The target was a DinB family protein from unclassified Chloroflexota, possibly just one domain of it.

Target sequence: MVARAGHRLRGAPTAGATMTKAGSTEADDLEQLLRGLQEAHESLVEALKGADQERFAEQDGGDSGKAIIERTSDDVNFYYGRLAARAISLPQPPCVQRADFSSLREAVAALQVAHRRFTNLLHDLTPKDLARQAADPELGSYTMRQILEMATSHYALRAQQLAEVQRGTAPAGS

Starting nanobody binder (numbered sequentially, not by an antibody scheme): QVQLVESGGGLVQAEGSLRLSCLVSGDTLKYNDVGWYRQAPGKQREFVARIFMTGATGYADSVRGRFTISKDNSKKTLYLQMGSLQPEDTAVYYCRLDPKRDYWGQGTQVTVSS

Here is the predicted structure of the unmutated complex.
Amino acid sequence: MVARAGHRLRGAPTAGATMTKAGSTEADDLEQLLRGLQEAHESLVEALKGADQERFAEQDGGDSGKAIIERTSDDVNFYYGRLAARAISLPQPPCVQRADFSSLREAVAALQVAHRRFTNLLHDLTPKDLARQAADPELGSYTMRQILEMATSHYALRAQQLAEVQRGTAPAGS
Amino acid sequence: QVQLVESGGGLVQAEGSLRLSCLVSGDTLKYNDVGWYRQAPGKQREFVARIFMTGATGYADSVRGRFTISKDNSKKTLYLQMGSLQPEDTAVYYCRLDPKRDYWGQGTQVTVSS
Repeated sequence: MVARAGHRLRGAPTAGATMTKAGSTEADDLEQLLRGLQEAHESLVEALKGADQERFAEQDGGDSGKAIIERTSDDVNFYYGRLAARAISLPQPPCVQRADFSSLREAVAALQVAHRRFTNLLHDLTPKDLARQAADPELGSYTMRQILEMATSHYALRAQQLAEVQRGTAPAGS
Repeated sequence: QVQLVESGGGLVQAEGSLRLSCLVSGDTLKYNDVGWYRQAPGKQREFVARIFMTGATGYADSVRGRFTISKDNSKKTLYLQMGSLQPEDTAVYYCRLDPKRDYWGQGTQVTVSS
């Protein structure tokens, strides 16, 4: 059995074992990266579900909530997913339509689909795969670890950006 | 609209150093990926370095270890610190915003003499 399915986004490490120096540290790193990725995605989805649908497409000197989530969905589909597949020598994901959402509900659903497509690539990921690299002529070279960290940070920053836009459309005295 | 203005180019001797700057309008640096590209005479434009809005960085193999990309969101400025410069680094250097928007600056000339 070459690849483990133990990297499915589940709770604590399955071994339940006392940490050892090298092997346990690598397994813990992968588990933490995947958990962090899932948590960051879920936080963005919850922030999006709380957004004002009537003002979702409104621009106020910057990107609208719609544009922010469209960009996020596209980056997951066409950037992180493709880099990740390349790093572990999987077939490139098929081209999908660029995001153009008509409603908040559609945006939430599309983001969840994009995330699921991305995490499906990671299903059999092993700790050793974290060091494998993808190279892109325009984007440079990144390890799988870096790709996961970048995707996690991307979700977090998009949630922050969305929150700022939502406050800007209904400014408070705070 | 988005504006990108490069500066800091010039003539420098081999093994020298130079720092390029790119002033970026608005909140564009905070929430976008940005990078440096270069085009030598008679050649295609090529990737040099990128900094993601997350702070992660990537480099072309030809400049790794010699160049450092950075940004300062409060000053709205992207930087490229170039060290150990060689004649083959001679090019017009461009800053570029997020490939999906495909905005480019006007470029700044860097000439490395031997």

All structures and changes in binding described here were predicted computationally, and none was confirmed by measurement.

## Variant 1: Y31V

Tyr31, in the binder's CDR1 loop, lay against target Gln161 and hydrogen-bonded to Glu164, with a backbone hydrogen bond to Arg158. Engineered into the starting sequence, the Y31V mutation loosened predicted binding.

Val31 kept the Arg158 and Gln161 contacts but lost the bond to Glu164. Valine is short and has no hydroxyl, so the decline probably reflected the loss of tyrosine's reach and polar tip. The starting design remained the parent sequence, the best so far and the basis for the next comparison.

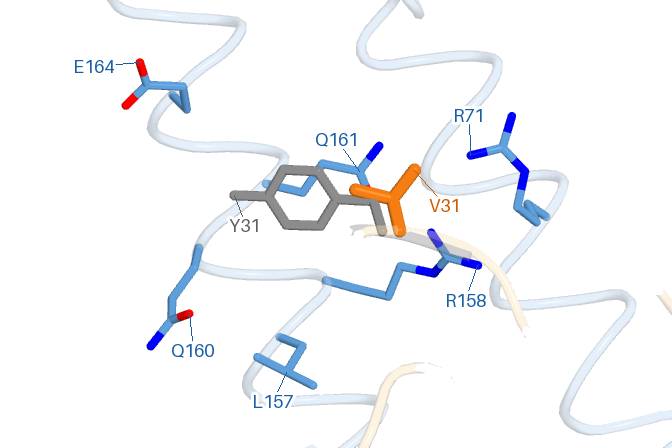
Y31V near target Arg158, Gln161 and Glu164, with the old side chain in gray, the new one in orange and target residues in blue. The close-ups each come from a single predicted structure, whose polar contacts are dashed; the text counts only contacts that most of the models share.

## Variant 2: R50E

Arg50, in CDR2, hydrogen-bonded to the backbone of target Glu138 and rested against Leu139. Incorporating R50E reduced predicted affinity.

The variant could not be placed reliably on the target, so its contacts were unknown. Reversing the charge plausibly removed a hydrogen-bond donor and brought a carboxylate close to the acidic Glu138. Arg50 was retained.

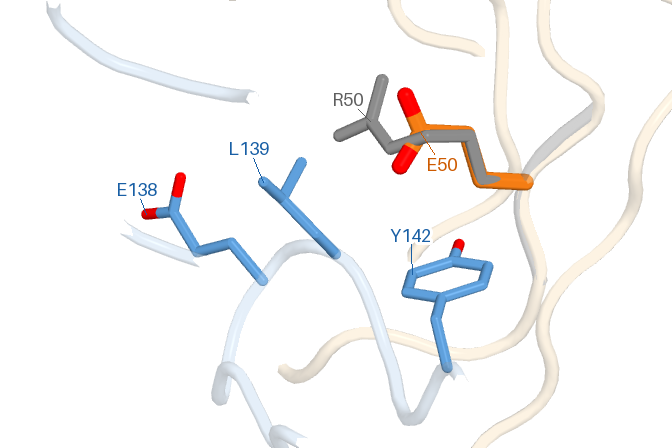
R50E, with the variant laid onto the earlier design's pose, near target Glu138, Leu139 and Tyr142.

## Variant 3: R101Q

Arg101, in CDR3, formed a salt bridge with target Asp63 but also sat near the like charge of Arg71. When R101Q was tried, modelled binding held roughly steady.

Gln101 only grazed Arg71. Neutralizing the position removed an attraction and a repulsion together, and the two may have cancelled. With no clear gain, the parent sequence stayed as it was.

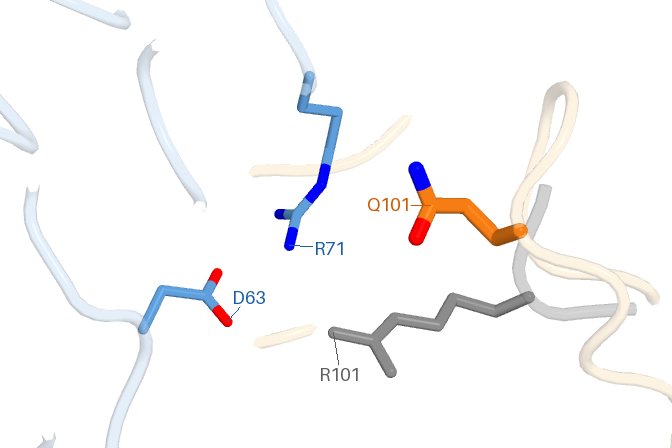
R101Q near target Asp63 and Arg71.

## Variant 4: Y31T+G58I

This variant replaced Tyr31, the partner of target Arg158, Gln161 and Glu164, along with Gly58 in CDR2, which brushed target Tyr142. Engineered into the parent sequence, Y31T+G58I greatly loosened computed binding.

No dependable binding geometry emerged. Threonine was probably too short to stand in for tyrosine, and isoleucine may have crowded a spot where glycine had no side chain. Their separate effects could not be told apart, and neither mutation was kept.

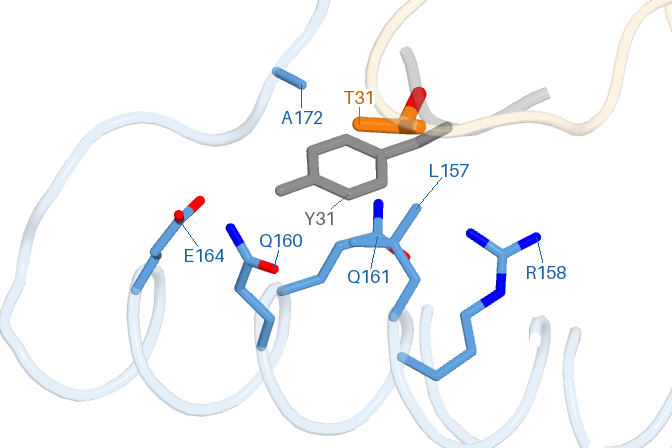
The Y31T mutation near target Arg158, Gln161 and Glu164.

## Variant 5: M53Y

Met53, in CDR2, nestled against His154, Leu157 and Arg158 on a target helix. Incorporating M53Y lowered the expected affinity.

The variant's position on the target was uncertain. Methionine can bend to follow an uneven surface, whereas tyrosine carries a broad, rigid ring, so a poorer fit was a reasonable guess. Met53 stayed.

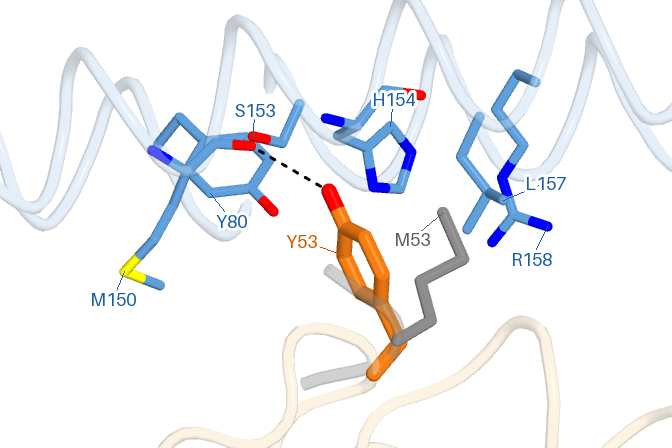
M53Y near target His154, Leu157 and Arg158.

## Variant 6: T54Y

The neighboring binder residue, Thr54, touched Ser153 and Leu157 on the same target helix. With T54Y, modelled binding dropped.

Tyr54 kept both contacts and also reached target Met150, while binder Ala56 lost its own contact with that methionine. The ring may have displaced existing packing rather than adding to it, although the contacts alone did not explain the decline. The mutation was discarded.

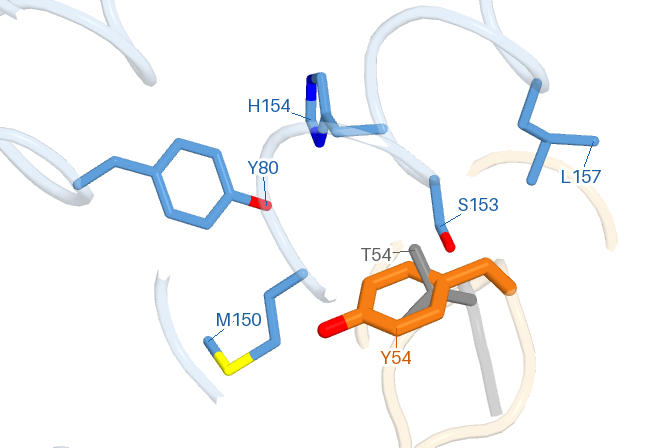
T54Y near target Met150, Ser153 and Leu157.

## Variant 7: Y31S+K100Q

Here Tyr31, with its hydrogen bond to target Glu164, was replaced together with Lys100 in CDR3, which lay against target Asp74 and formed a salt bridge with Asp75. Introduced into the parent sequence, Y31S+K100Q weakened predicted binding.

The complex could not be modelled with confidence. Serine offered a hydroxyl without tyrosine's length, and glutamine lacked lysine's charge. The earlier Y31V result made position 31 a likely contributor, but this pair could not show whether Lys100 mattered. Both original residues were retained.

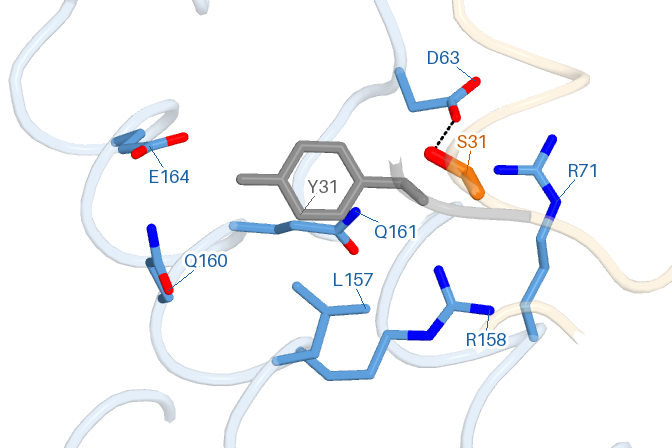
The Y31S mutation near target Arg158, Gln161 and Glu164.

## Variant 8: Y31E

Binder Tyr31, whose side chain met target Gln161 and Glu164, was next changed on its own to an acidic residue. Incorporating Y31E reduced computed affinity.

Again the binder had no well-defined placement. Glutamate lacked the aromatic surface that each earlier substitution here had also removed, and it may additionally have been repelled by Glu164. The parent sequence was unchanged.

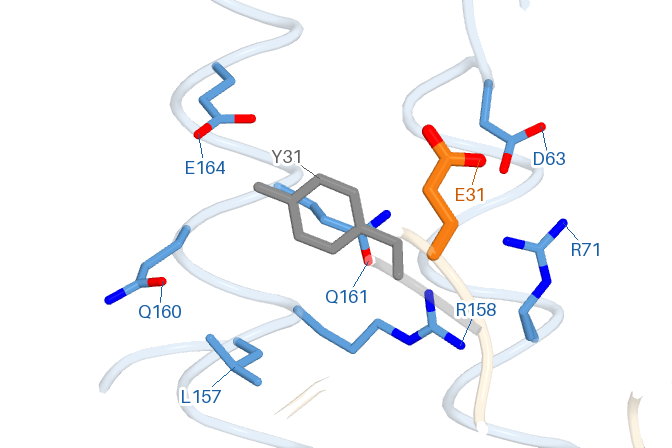
Y31E near target Arg158, Gln161 and Glu164.

## Variant 9: P99S

Pro99, in the binder's CDR3, had no consistent contact with the target. When P99S was tried, predicted binding rose.

Ser99 made only a glancing contact with target Arg71, too little to account for the gain. Proline restricts the backbone, so replacing it may have let the loop settle more comfortably against the target. This variant became the parent sequence.

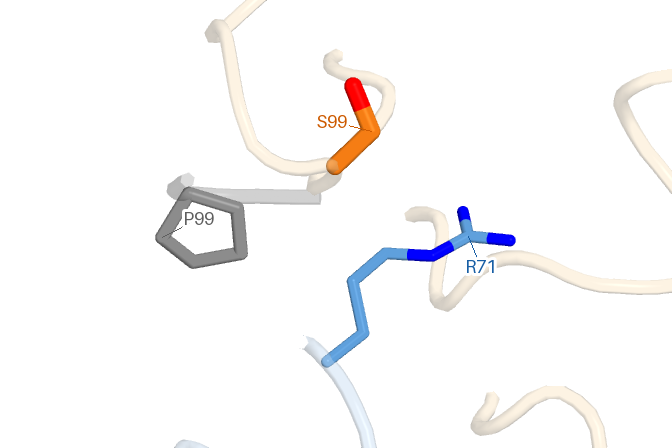
P99S, with the old binder laid onto the new pose, near target Arg71.

## Variant 10: F52L

Phe52, in CDR2, sat against a largely hydrophobic patch formed by target Tyr79, Tyr142 and Met150. Engineered into the new parent sequence, the F52L mutation tightened modelled binding.

Leu52 contacted target Leu139 instead, and the surrounding interface shifted. Binder Tyr37 gained a hydrogen bond and Arg50 a salt bridge, both with target Glu138, while Ala56 moved from target Met150 to Tyr142. Binder Phe47 lost contact with target Leu139, as did Thr54 with Leu157.

The benefit may have come from this resettling toward Glu138, with position 52 remaining hydrophobic, rather than from smaller size as such. F52L joined P99S in the parent sequence.

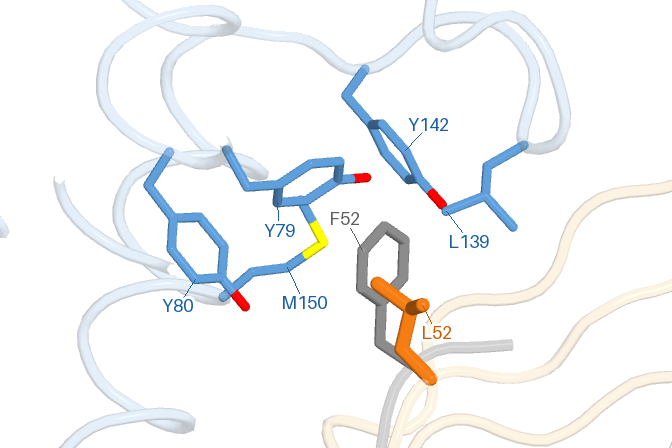
F52L near target Tyr79, Leu139, Tyr142 and Met150.

## Variant 11: N32D

Asn32, in CDR1, had hydrogen-bonded to target Arg71 in the starting design but by now touched it only lightly. Incorporating N32D left predicted affinity about the same.

An aspartate might have paired with that arginine, yet Asp32 made no lasting target contact. Elsewhere, binder Ala56 regained target Met150, and binder Lys100 lost a salt bridge it had been making with target Glu70. Placing an opposite charge nearby was apparently not enough to create an interaction, and Asn32 was kept.

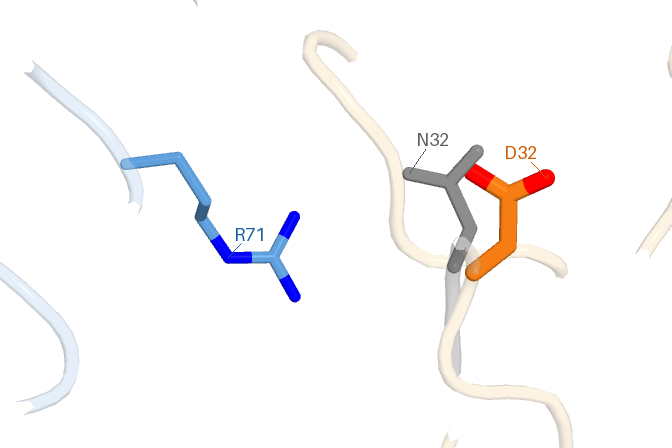
N32D near target Arg71.

## Variant 12: Y31G

In the current parent sequence, Tyr31 leaned on target Gln161 and Glu164, hydrogen-bonded to the latter, and retained its backbone bond to Arg158. With Y31G, computed binding fell sharply.

No reliable arrangement of the complex was found. Glycine removed the whole side chain and probably made CDR1 more flexible as well. Together with the other substitutions here, this suggested that tyrosine's ring and hydroxyl helped anchor the loop. Tyr31 stayed.

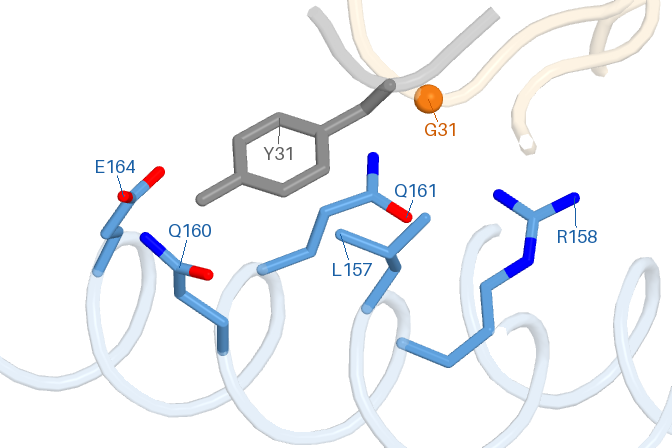
Y31G near target Arg158, Gln161 and Glu164.

## Variant 13: K100G

Binder Lys100 now rested on target Ala67 and formed a salt bridge with Glu70. Engineered into the parent sequence, the K100G mutation roughly preserved predicted binding.

Gly100 merely skimmed target Arg71, while binder Tyr31 gained a hydrogen bond to target Gln160 and Ala56 gained contact with Met150. Those gains may have compensated, or the salt bridge may have been worth little, as the lysine's shifting partners hinted. This also pointed toward Y31S as the likelier cause of the decline in Y31S+K100Q, though that variant had a different parent sequence. K100G was not carried forward.

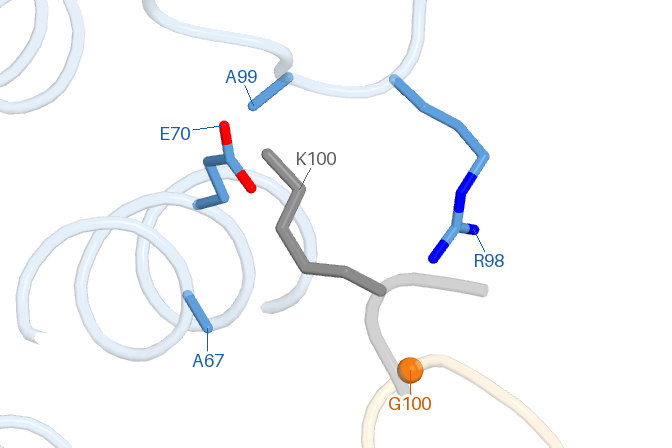
K100G near target Ala67, Glu70, Arg98 and Ala99.

## Variant 14: L52R

Binder Leu52 made a hydrophobic contact with target Leu139. Incorporating L52R reduced the expected affinity.

Arg52 still touched Leu139, and it also lay along target Tyr79 and hydrogen-bonded to it. Extra contacts did not guarantee a gain: putting a charge in a mostly nonpolar patch probably cost more in lost hydration than the new bond repaid. Leu52 remained in the parent sequence.

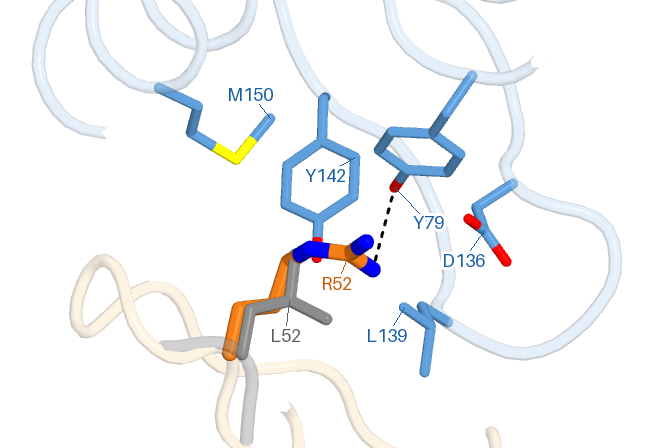
L52R near target Tyr79, Leu139, Tyr142 and Met150.

## Variant 15: L52W+A56F

Two CDR2 residues were changed to aromatics: Leu52, which touched target Leu139, and Ala56, which touched target Tyr142. When L52W+A56F was tried, modelled binding rose by a large margin.

Trp52 spread across target Tyr79, Tyr80, Leu83, Leu139, Tyr142 and Met150, and hydrogen-bonded to Tyr142. Phe56 covered target Gln146, Glu149 and Met150. Binder Tyr31 gained a hydrogen bond to target Gln160, and Phe47 recovered its contact with Leu139. On the other side of the ledger, the Tyr37 hydrogen bond and Arg50 salt bridge to target Glu138 disappeared, and binder Asp33 came near the like charge of target Asp75.

Broad burial of nonpolar surface probably outweighed these costs. Tryptophan seemed to unite the patch that phenylalanine had reached with the Leu139 contact that leucine had made, without arginine's charge. Neither mutation was tested alone, however, so the credit belonged to the pair, and both were kept.

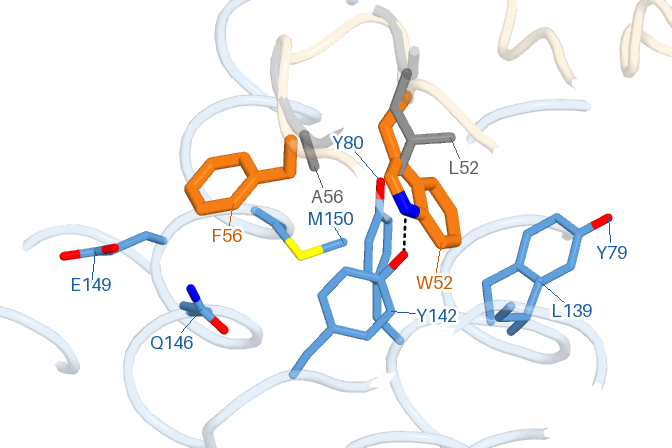
L52W+A56F near target Tyr79, Tyr80, Leu139, Tyr142, Gln146, Glu149 and Met150.

## The resulting design and the target's preferences

The best design overall carried F52W+A56F+P99S relative to the start. It was predicted to bind far better than the starting nanobody, with a confidently modelled interface.

Final sequence: QVQLVESGGGLVQAEGSLRLSCLVSGDTLKYNDVGWYRQAPGKQREFVARIWMTGFTGYADSVRGRFTISKDNSKKTLYLQMGSLQPEDTAVYYCRLDSKRDYWGQGTQVTVSS

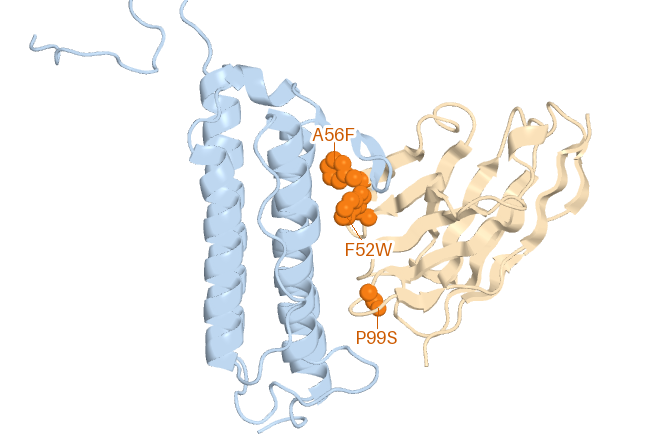
The whole final complex, with the target in pale blue, the binder in pale orange and the side chains that differ from the start as orange spheres.

The predictions favored an interface centered on CDR2, with binder Trp52 and Phe56 together covering the target's hydrophobic surface around Tyr79, Leu139, Tyr142 and Met150. Beside them, flexible Met53 and compact Thr54 suited the helix bearing target His154 and Leu157, and Arg50 was preferred to glutamate near target Glu138. In CDR1 they favored tyrosine at position 31, reaching target Gln161 and Glu164, over every replacement tried.

In CDR3, serine was favored over proline at position 99, while the charges at 100 and 101 each appeared dispensable. The final model also showed binder Lys30 paired with target Glu164, Asp33 with Arg71, and Asp98 hydrogen-bonded to Arg71 and Tyr79, although those binder positions were never varied.

The predictions argued against small or acidic residues at binder position 31, a negative charge at 50, a positive charge at 52, and tyrosine at 53 or 54. Bulk at 58 remained suspect but unproven. Above all, they favored uncharged aromatic side chains filling the hydrophobic patch, with Tyr31 left in place.